Designing a minibinder against a UPF0033 domain-containing protein

The site on this UPF0033 domain-containing protein from Candidatus Portnoybacteria mixes nonpolar side chains with charged groups and exposed loop backbone. A binder has to cover the greasy parts while compensating any polar group that it strips of water.

The target sequence is: MDPEIIKLNLEGEICPYTLITAIKKSEEIEKDLRAGKKILEILVDHPPVVDNFPTEFQSRGYQVEVKKLGPAKWQVIIKK

The starting binder, 78 residues long, is: SSKYYRIQREIEIEEYRKLRGKLSDEEIAEEIIRKVERAFAPKLEKQYEEMGDPEKGREFFRKRYFKYLLKYIKEELN

A model of the two together, with the target as the first chain:
Amino acid sequence: MDPEIIKLNLEGEICPYTLITAIKKSEEIEKDLRAGKKILEILVDHPPVVDNFPTEFQSRGYQVEVKKLGPAKWQVIIKK
Amino acid sequence: SSKYYRIQREIEIEEYRKLRGKLSDEEIAEEIIRKVERAFAPKLEKQYEEMGDPEKGREFFRKRYFKYLLKYIKEELN
């Protein structure tokens, strides 16, 4: 059974408000994230997220992928 | 969609250009943080309250933004 993908679009938001918002969302769905029932996909448009999101979420025990989708556009994938 | 980040970027560039040569990079970063906090106060204060510990939320914001700003000043604006 494939996990449900929870999408969070944070393009245009200020740094580091995007990270704070992502942390809060991950805490809201933490049971399902850690159970592998959900994956959190985040869209962002500023370069600092490339380092900040892996640092934060890997320290919380998640796997983190960062994909550059184009100029000034990144997708961060957070899963168990 | 990118409106808030554009305003933030404008504050960063304007303050750096105004203060370079007068203040250290660290002092410029702190001034930028104060101005960004004022510019986005309703959004930030709401989020800090929702986290349940507003002082920790504010400290987290300032600490991460300070790191970002020092890197940005050093690598992009200097």

All structures and effects described here come from computation, with no experimental measurement behind them. Each variant is compared with its parent, the best design up to that point. Target residues are labelled as such, and all others belong to the binder.

S2N/Y68L gives a predicted gain and becomes the parent. S2, in the binder's N-terminal loop, only grazes target G12 and D45. The longer asparagine rests against both and hydrogen-bonds to target D45 and the backbone of target E13. On helix 3, Y68 lies against target P48, whereas leucine just brushes target C15, P16 and N52. The new hydrogen bonds are a plausible cause, but the edits come together and the binder also shifts, so neither can take the credit.

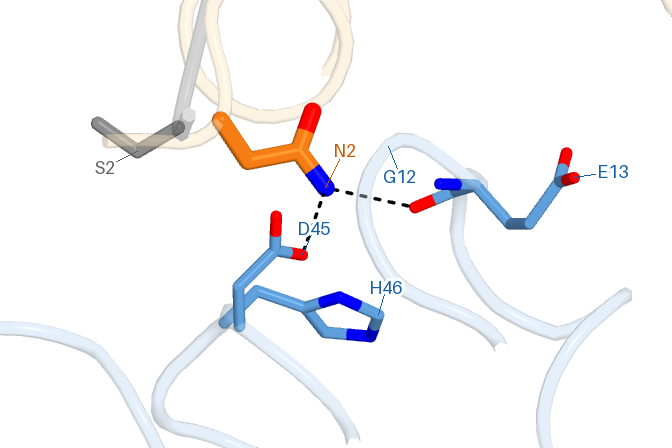
S2N near target G12, E13 and D45, with the old binder laid onto the new pose, the old side chain gray, the new one orange and target residues blue. Dashes in these pictures mark polar contacts in a single prediction; some don't hold up in repeat predictions, and the text doesn't count them.

N2T ranks far lower. The variant cannot be placed reliably on the target, so its contacts are unknown. Threonine is shorter and branches near the backbone, and it probably cannot bridge target E13 and D45 as the asparagine amide does.

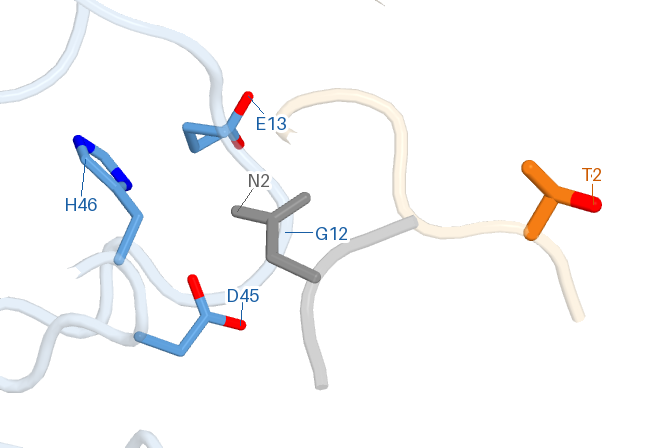
N2T laid onto the parent's pose, beside target G12, E13, D45 and H46.

K43Q is predicted to weaken binding. On helix 2, K43 forms a salt bridge with target E13 and a hydrogen bond to the backbone of target G12. The variant's binding mode is uncertain, but neutral glutamine cannot form that salt bridge, which may explain the loss.

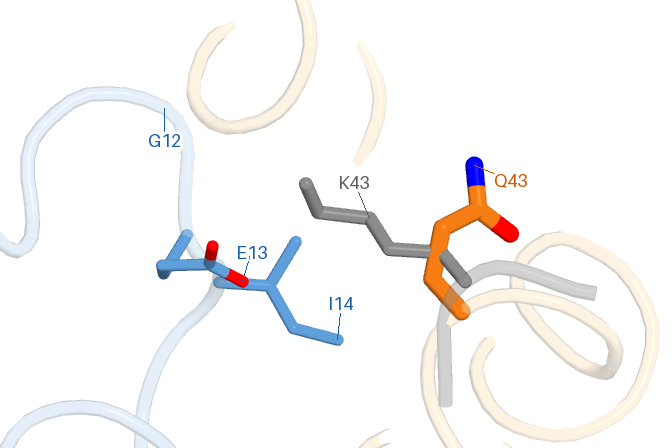
K43Q with target G12, E13 and I14.

Q8F brings a large predicted loss. Q8, on helix 1, lies against target I14 and C15 and hydrogen-bonds to the latter's backbone. No dependable arrangement emerges with phenylalanine, whose ring has no equivalent polar group and may be too bulky here.

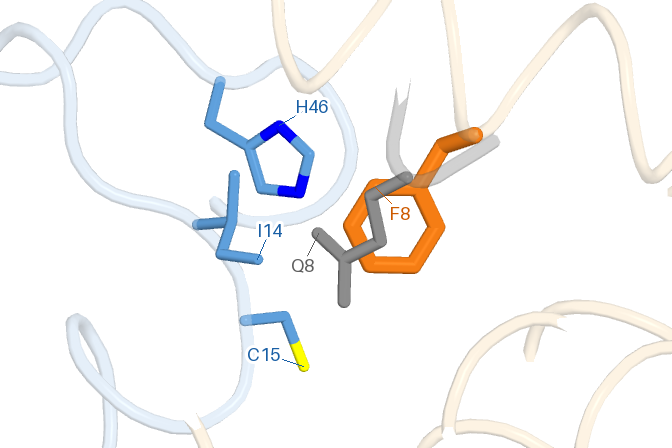
Q8F with target I14, C15 and H46.

With L44I, predicted affinity is essentially unchanged, and the parent keeps its leucine. This helix 2 side chain trades contact with target I14 for target Y17. Elsewhere, Y48 gains contact with target I20 while M51 and F61 lose it, so the packing changes may simply cancel out.

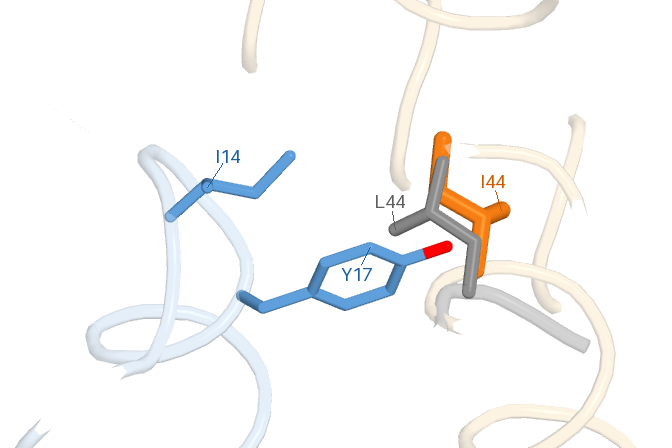
L44I with target I14 and Y17.

Q47Y/M51L/E55K improves the modelled interface, and all three edits carry forward. On helix 2, Q47 hydrogen-bonds to target E13 and touches target Y17. Tyrosine keeps both interactions, adds packing against target E13 and I14, and hydrogen-bonds to the backbone of target I14. A ring tipped with a hydroxyl seems well suited to this mixed surface. L51 covers target Y17, I20 and K24 much as methionine does, and position 55 on helix 3 has no lasting contact before or after. Y47 changes the contacts most, though its contribution is not isolated.

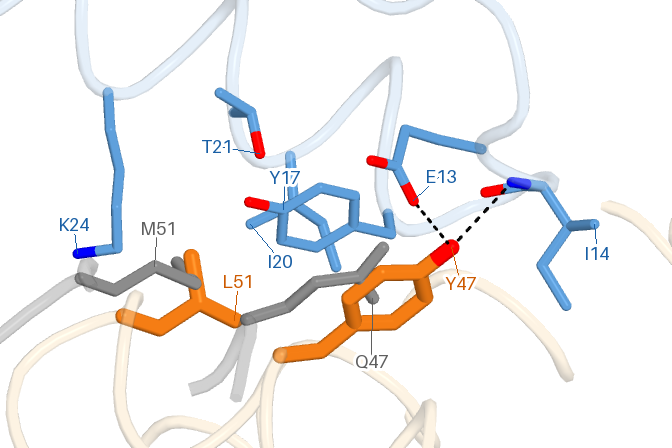
Q47Y and M51L with target E13, I14, Y17, I20 and K24.

R64M is predicted to strengthen binding and is kept. R64, on helix 3, lies across target P16, L19 and I20 and forms a salt bridge with target E56, but it also sits near the positive charge of target R60. Methionine preserves the nonpolar contacts without that repulsion, and K67 takes over the pairing with target E56. The gain plausibly comes from removing an awkward charge at little cost.

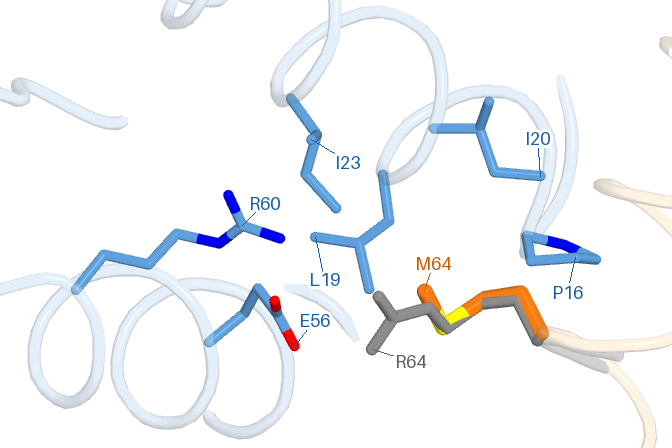
R64M with target P16, L19, I20, E56 and R60.

With K43Y, predicted affinity decreases sharply. Tyrosine hydrogen-bonds to target E13 and touches target E13 and I14, but the salt bridge and the bond to the target G12 backbone disappear. Neighbouring Y47 also loses its hold on target I14. Extra packing appears to be a poor substitute for lysine's charged tip.

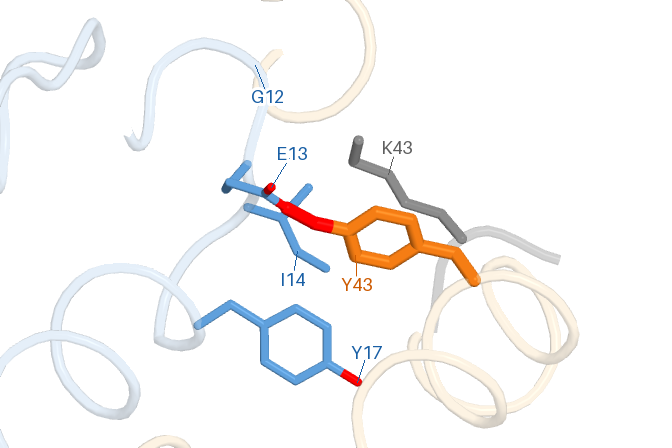
K43Y with target G12, E13, I14 and Y17.

Y5H/Q8H/E50L ranks far below the parent. On helix 1, Y5 spans target H46, P47 and P48, while H5 touches target I14 and H46. H8 gives up the bond to the target C15 backbone for one to target Y17. On helix 2, L50 loses the glutamate's hydrogen bond to target Y17. The binder shifts and N2 loses its hydrogen bonds too, so the damage is widespread and cannot be assigned to one edit.

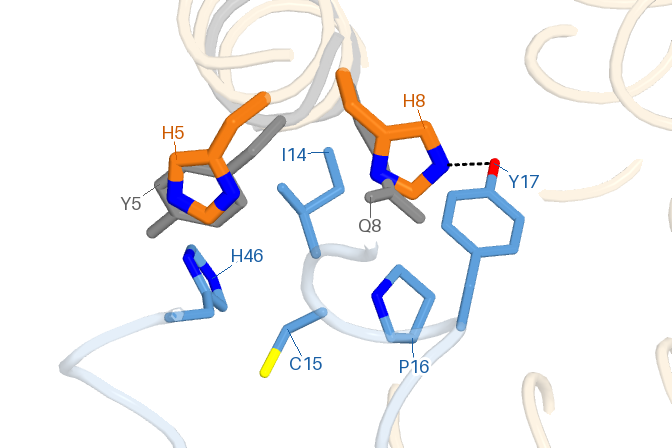
Y5H and Q8H near target I14, C15, Y17 and H46, with the old binder laid onto the new pose.

Q8F, tried on the present parent, is again a large predicted loss. It yields no trustworthy model of the complex, which suggests that the intervening edits do not make up for glutamine's bond to the target C15 backbone.

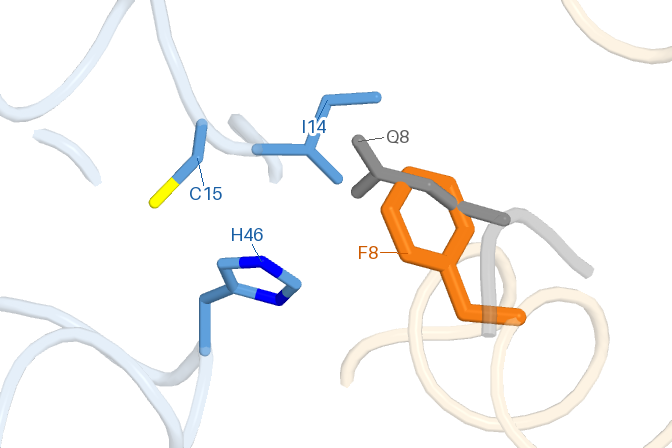
Q8F beside target I14, C15 and H46.

Under K43E/E50M/L51F the modelled interface deteriorates badly. E43 has no persistent contact, as might be expected of a negative charge near target E13. M50 touches target Y17 without the former hydrogen bond, and F51 contacts target I20 and K24 but leaves target Y17. The charge reversal is a reasonable suspect given the single edits at position 43, although the other two may contribute.

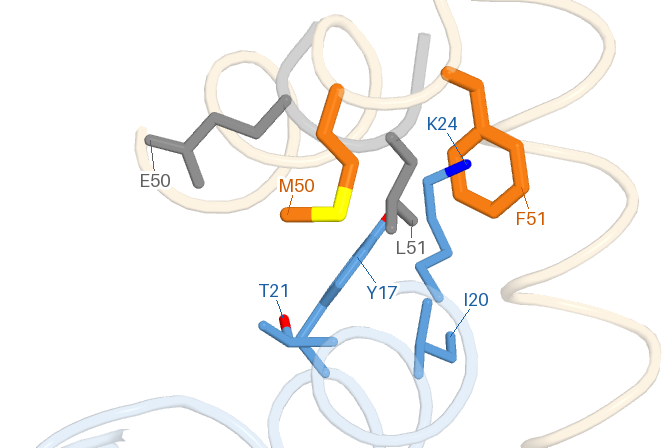
E50M and L51F near target Y17, I20, T21 and K24, with the old binder laid onto the new pose.

F60I ranks higher and becomes the parent. In the preceding design, the F60 ring on helix 3 only skims target I20, whereas isoleucine settles against it. The smaller, branched side chain probably fits this nonpolar spot more closely.

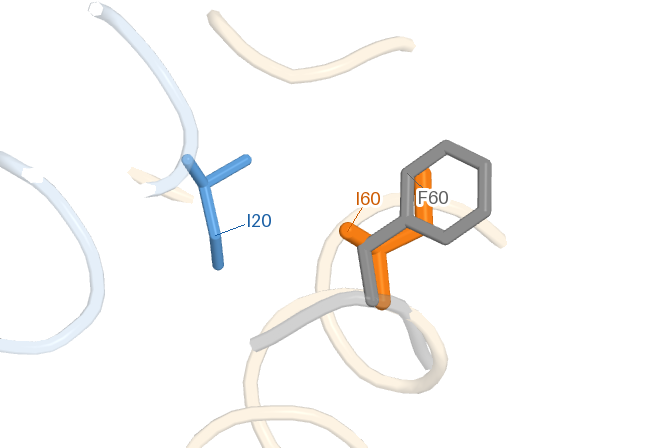
F60I with target I20.

Q8F on the I60 parent is predicted to weaken binding greatly. Glutamine still touches target I14 and bonds to the target C15 backbone in the parent, and phenylalanine again leaves the binder's placement unresolved. Closer packing on helix 3 apparently does not relax the requirement on helix 1.

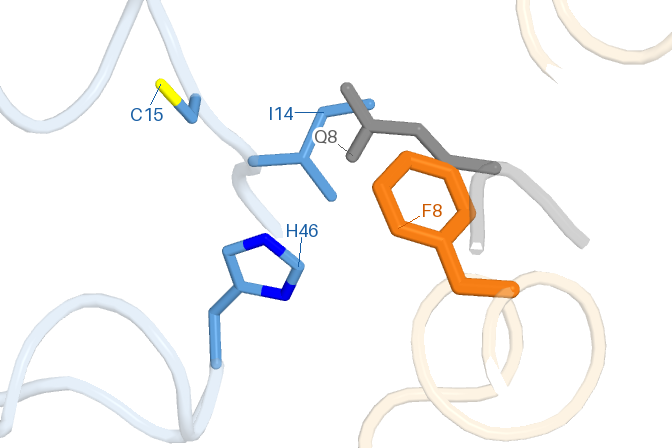
Q8F and the nearby target residues I14, C15 and H46.

K43P/K67L produces a large predicted loss. Neither new residue stays in contact with the target, so the salt bridges to target E13 and E56 both go, along with the bond to the target G12 backbone. Y47 also loses its bond to the target I14 backbone. Proline may additionally distort helix 2, but the separate cost of each edit is unknown.

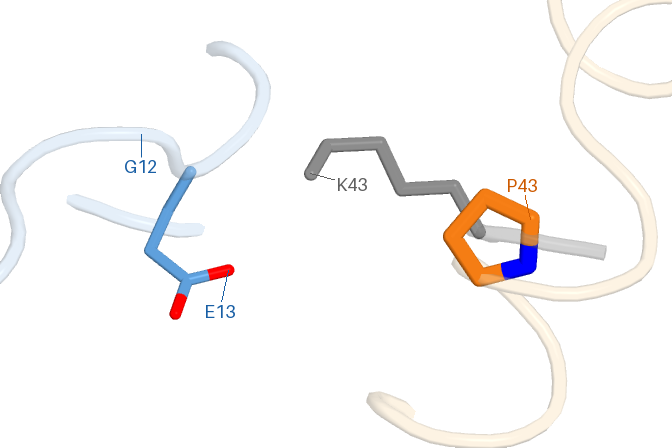
K43P with target G12 and E13.

For L51E/Y65N, predicted affinity decreases steeply. In the parent, L51 covers target Y17, I20 and K24, and Y65 on helix 3 rests on target P16. The variant's model is too uncertain for contacts to explain the result. Both edits put polar groups where the parent offers nonpolar packing, which is a likely cause.

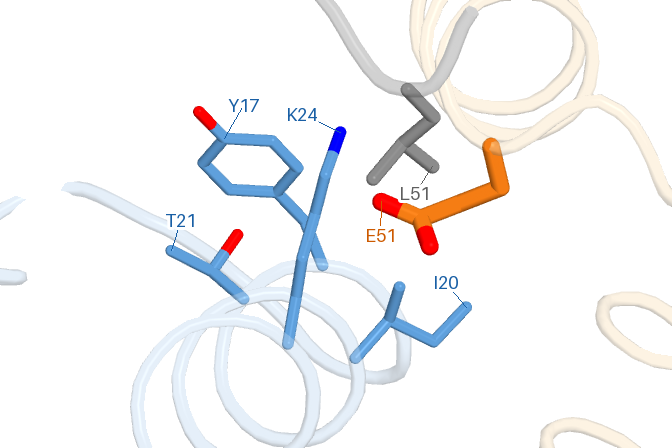
L51E with target Y17, I20, T21 and K24.

Y5M/F40W/Y47I ranks much lower. The parent uses Y5 against target H46, P47 and P48, F40 on helix 2 against target I14, and Y47 against target E13, I14 and Y17. Isoleucine cannot make the tyrosine's hydrogen bonds, methionine lacks a flat ring, and tryptophan may crowd its site. Without a reliable structure, these remain possibilities.

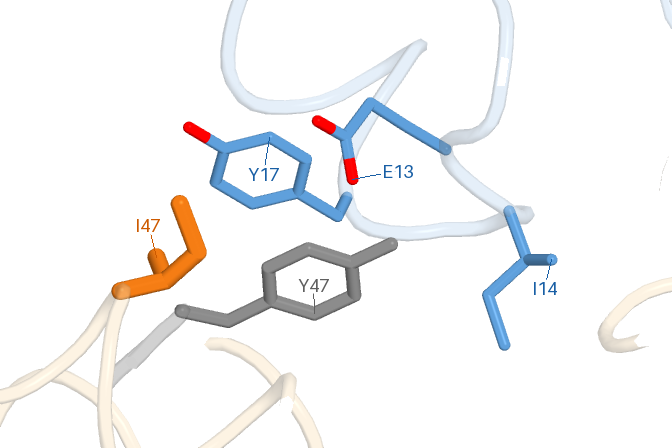
Y47I laid onto the parent's pose, beside target E13, I14 and Y17.

The best design overall carries S2N/Q47Y/M51L/E55K/F60I/R64M/Y68L. It ranks far higher than the start, and its interface is predicted with confidence.

Its sequence is: SNKYYRIQREIEIEEYRKLRGKLSDEEIAEEIIRKVERAFAPKLEKYYEELGDPKKGREIFRKMYFKLLLKYIKEELN

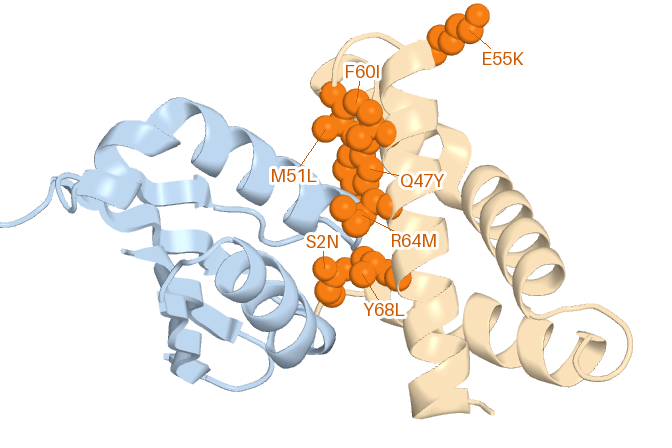
The final complex, with the target pale blue, the binder pale orange and the side chains that differ from the start as orange spheres.

The predictions favor a binder that meets the target's G12 to C15 loop with well-placed polar groups. That means asparagine at 2 for the target E13 backbone and target D45, glutamine at 8 for the target C15 backbone, and lysine at 43 for target G12 and E13. Tyrosine at 47 adds both packing and hydrogen bonds there, though the evidence for it comes only from combined edits.

Over the target helix bearing P16, Y17, L19 and I20, the models favor nonpolar side chains of moderate size. Single edits support isoleucine at 60 and methionine at 64, and L51, F61, Y65 and L68 complete that surface. Y5 covers target H46 to P48, F40 covers target I14, and E50 hydrogen-bonds to target Y17. K67 and K71 pair with target E56 and D51 respectively, while E75 sits near the like charge of target D51, an untested liability.

The predictions argue against threonine at 2, an aromatic ring at 8 and loss of the positive charge at 43. Less certainly, they also argue against putting charged or small polar side chains at the packing positions 51 and 65.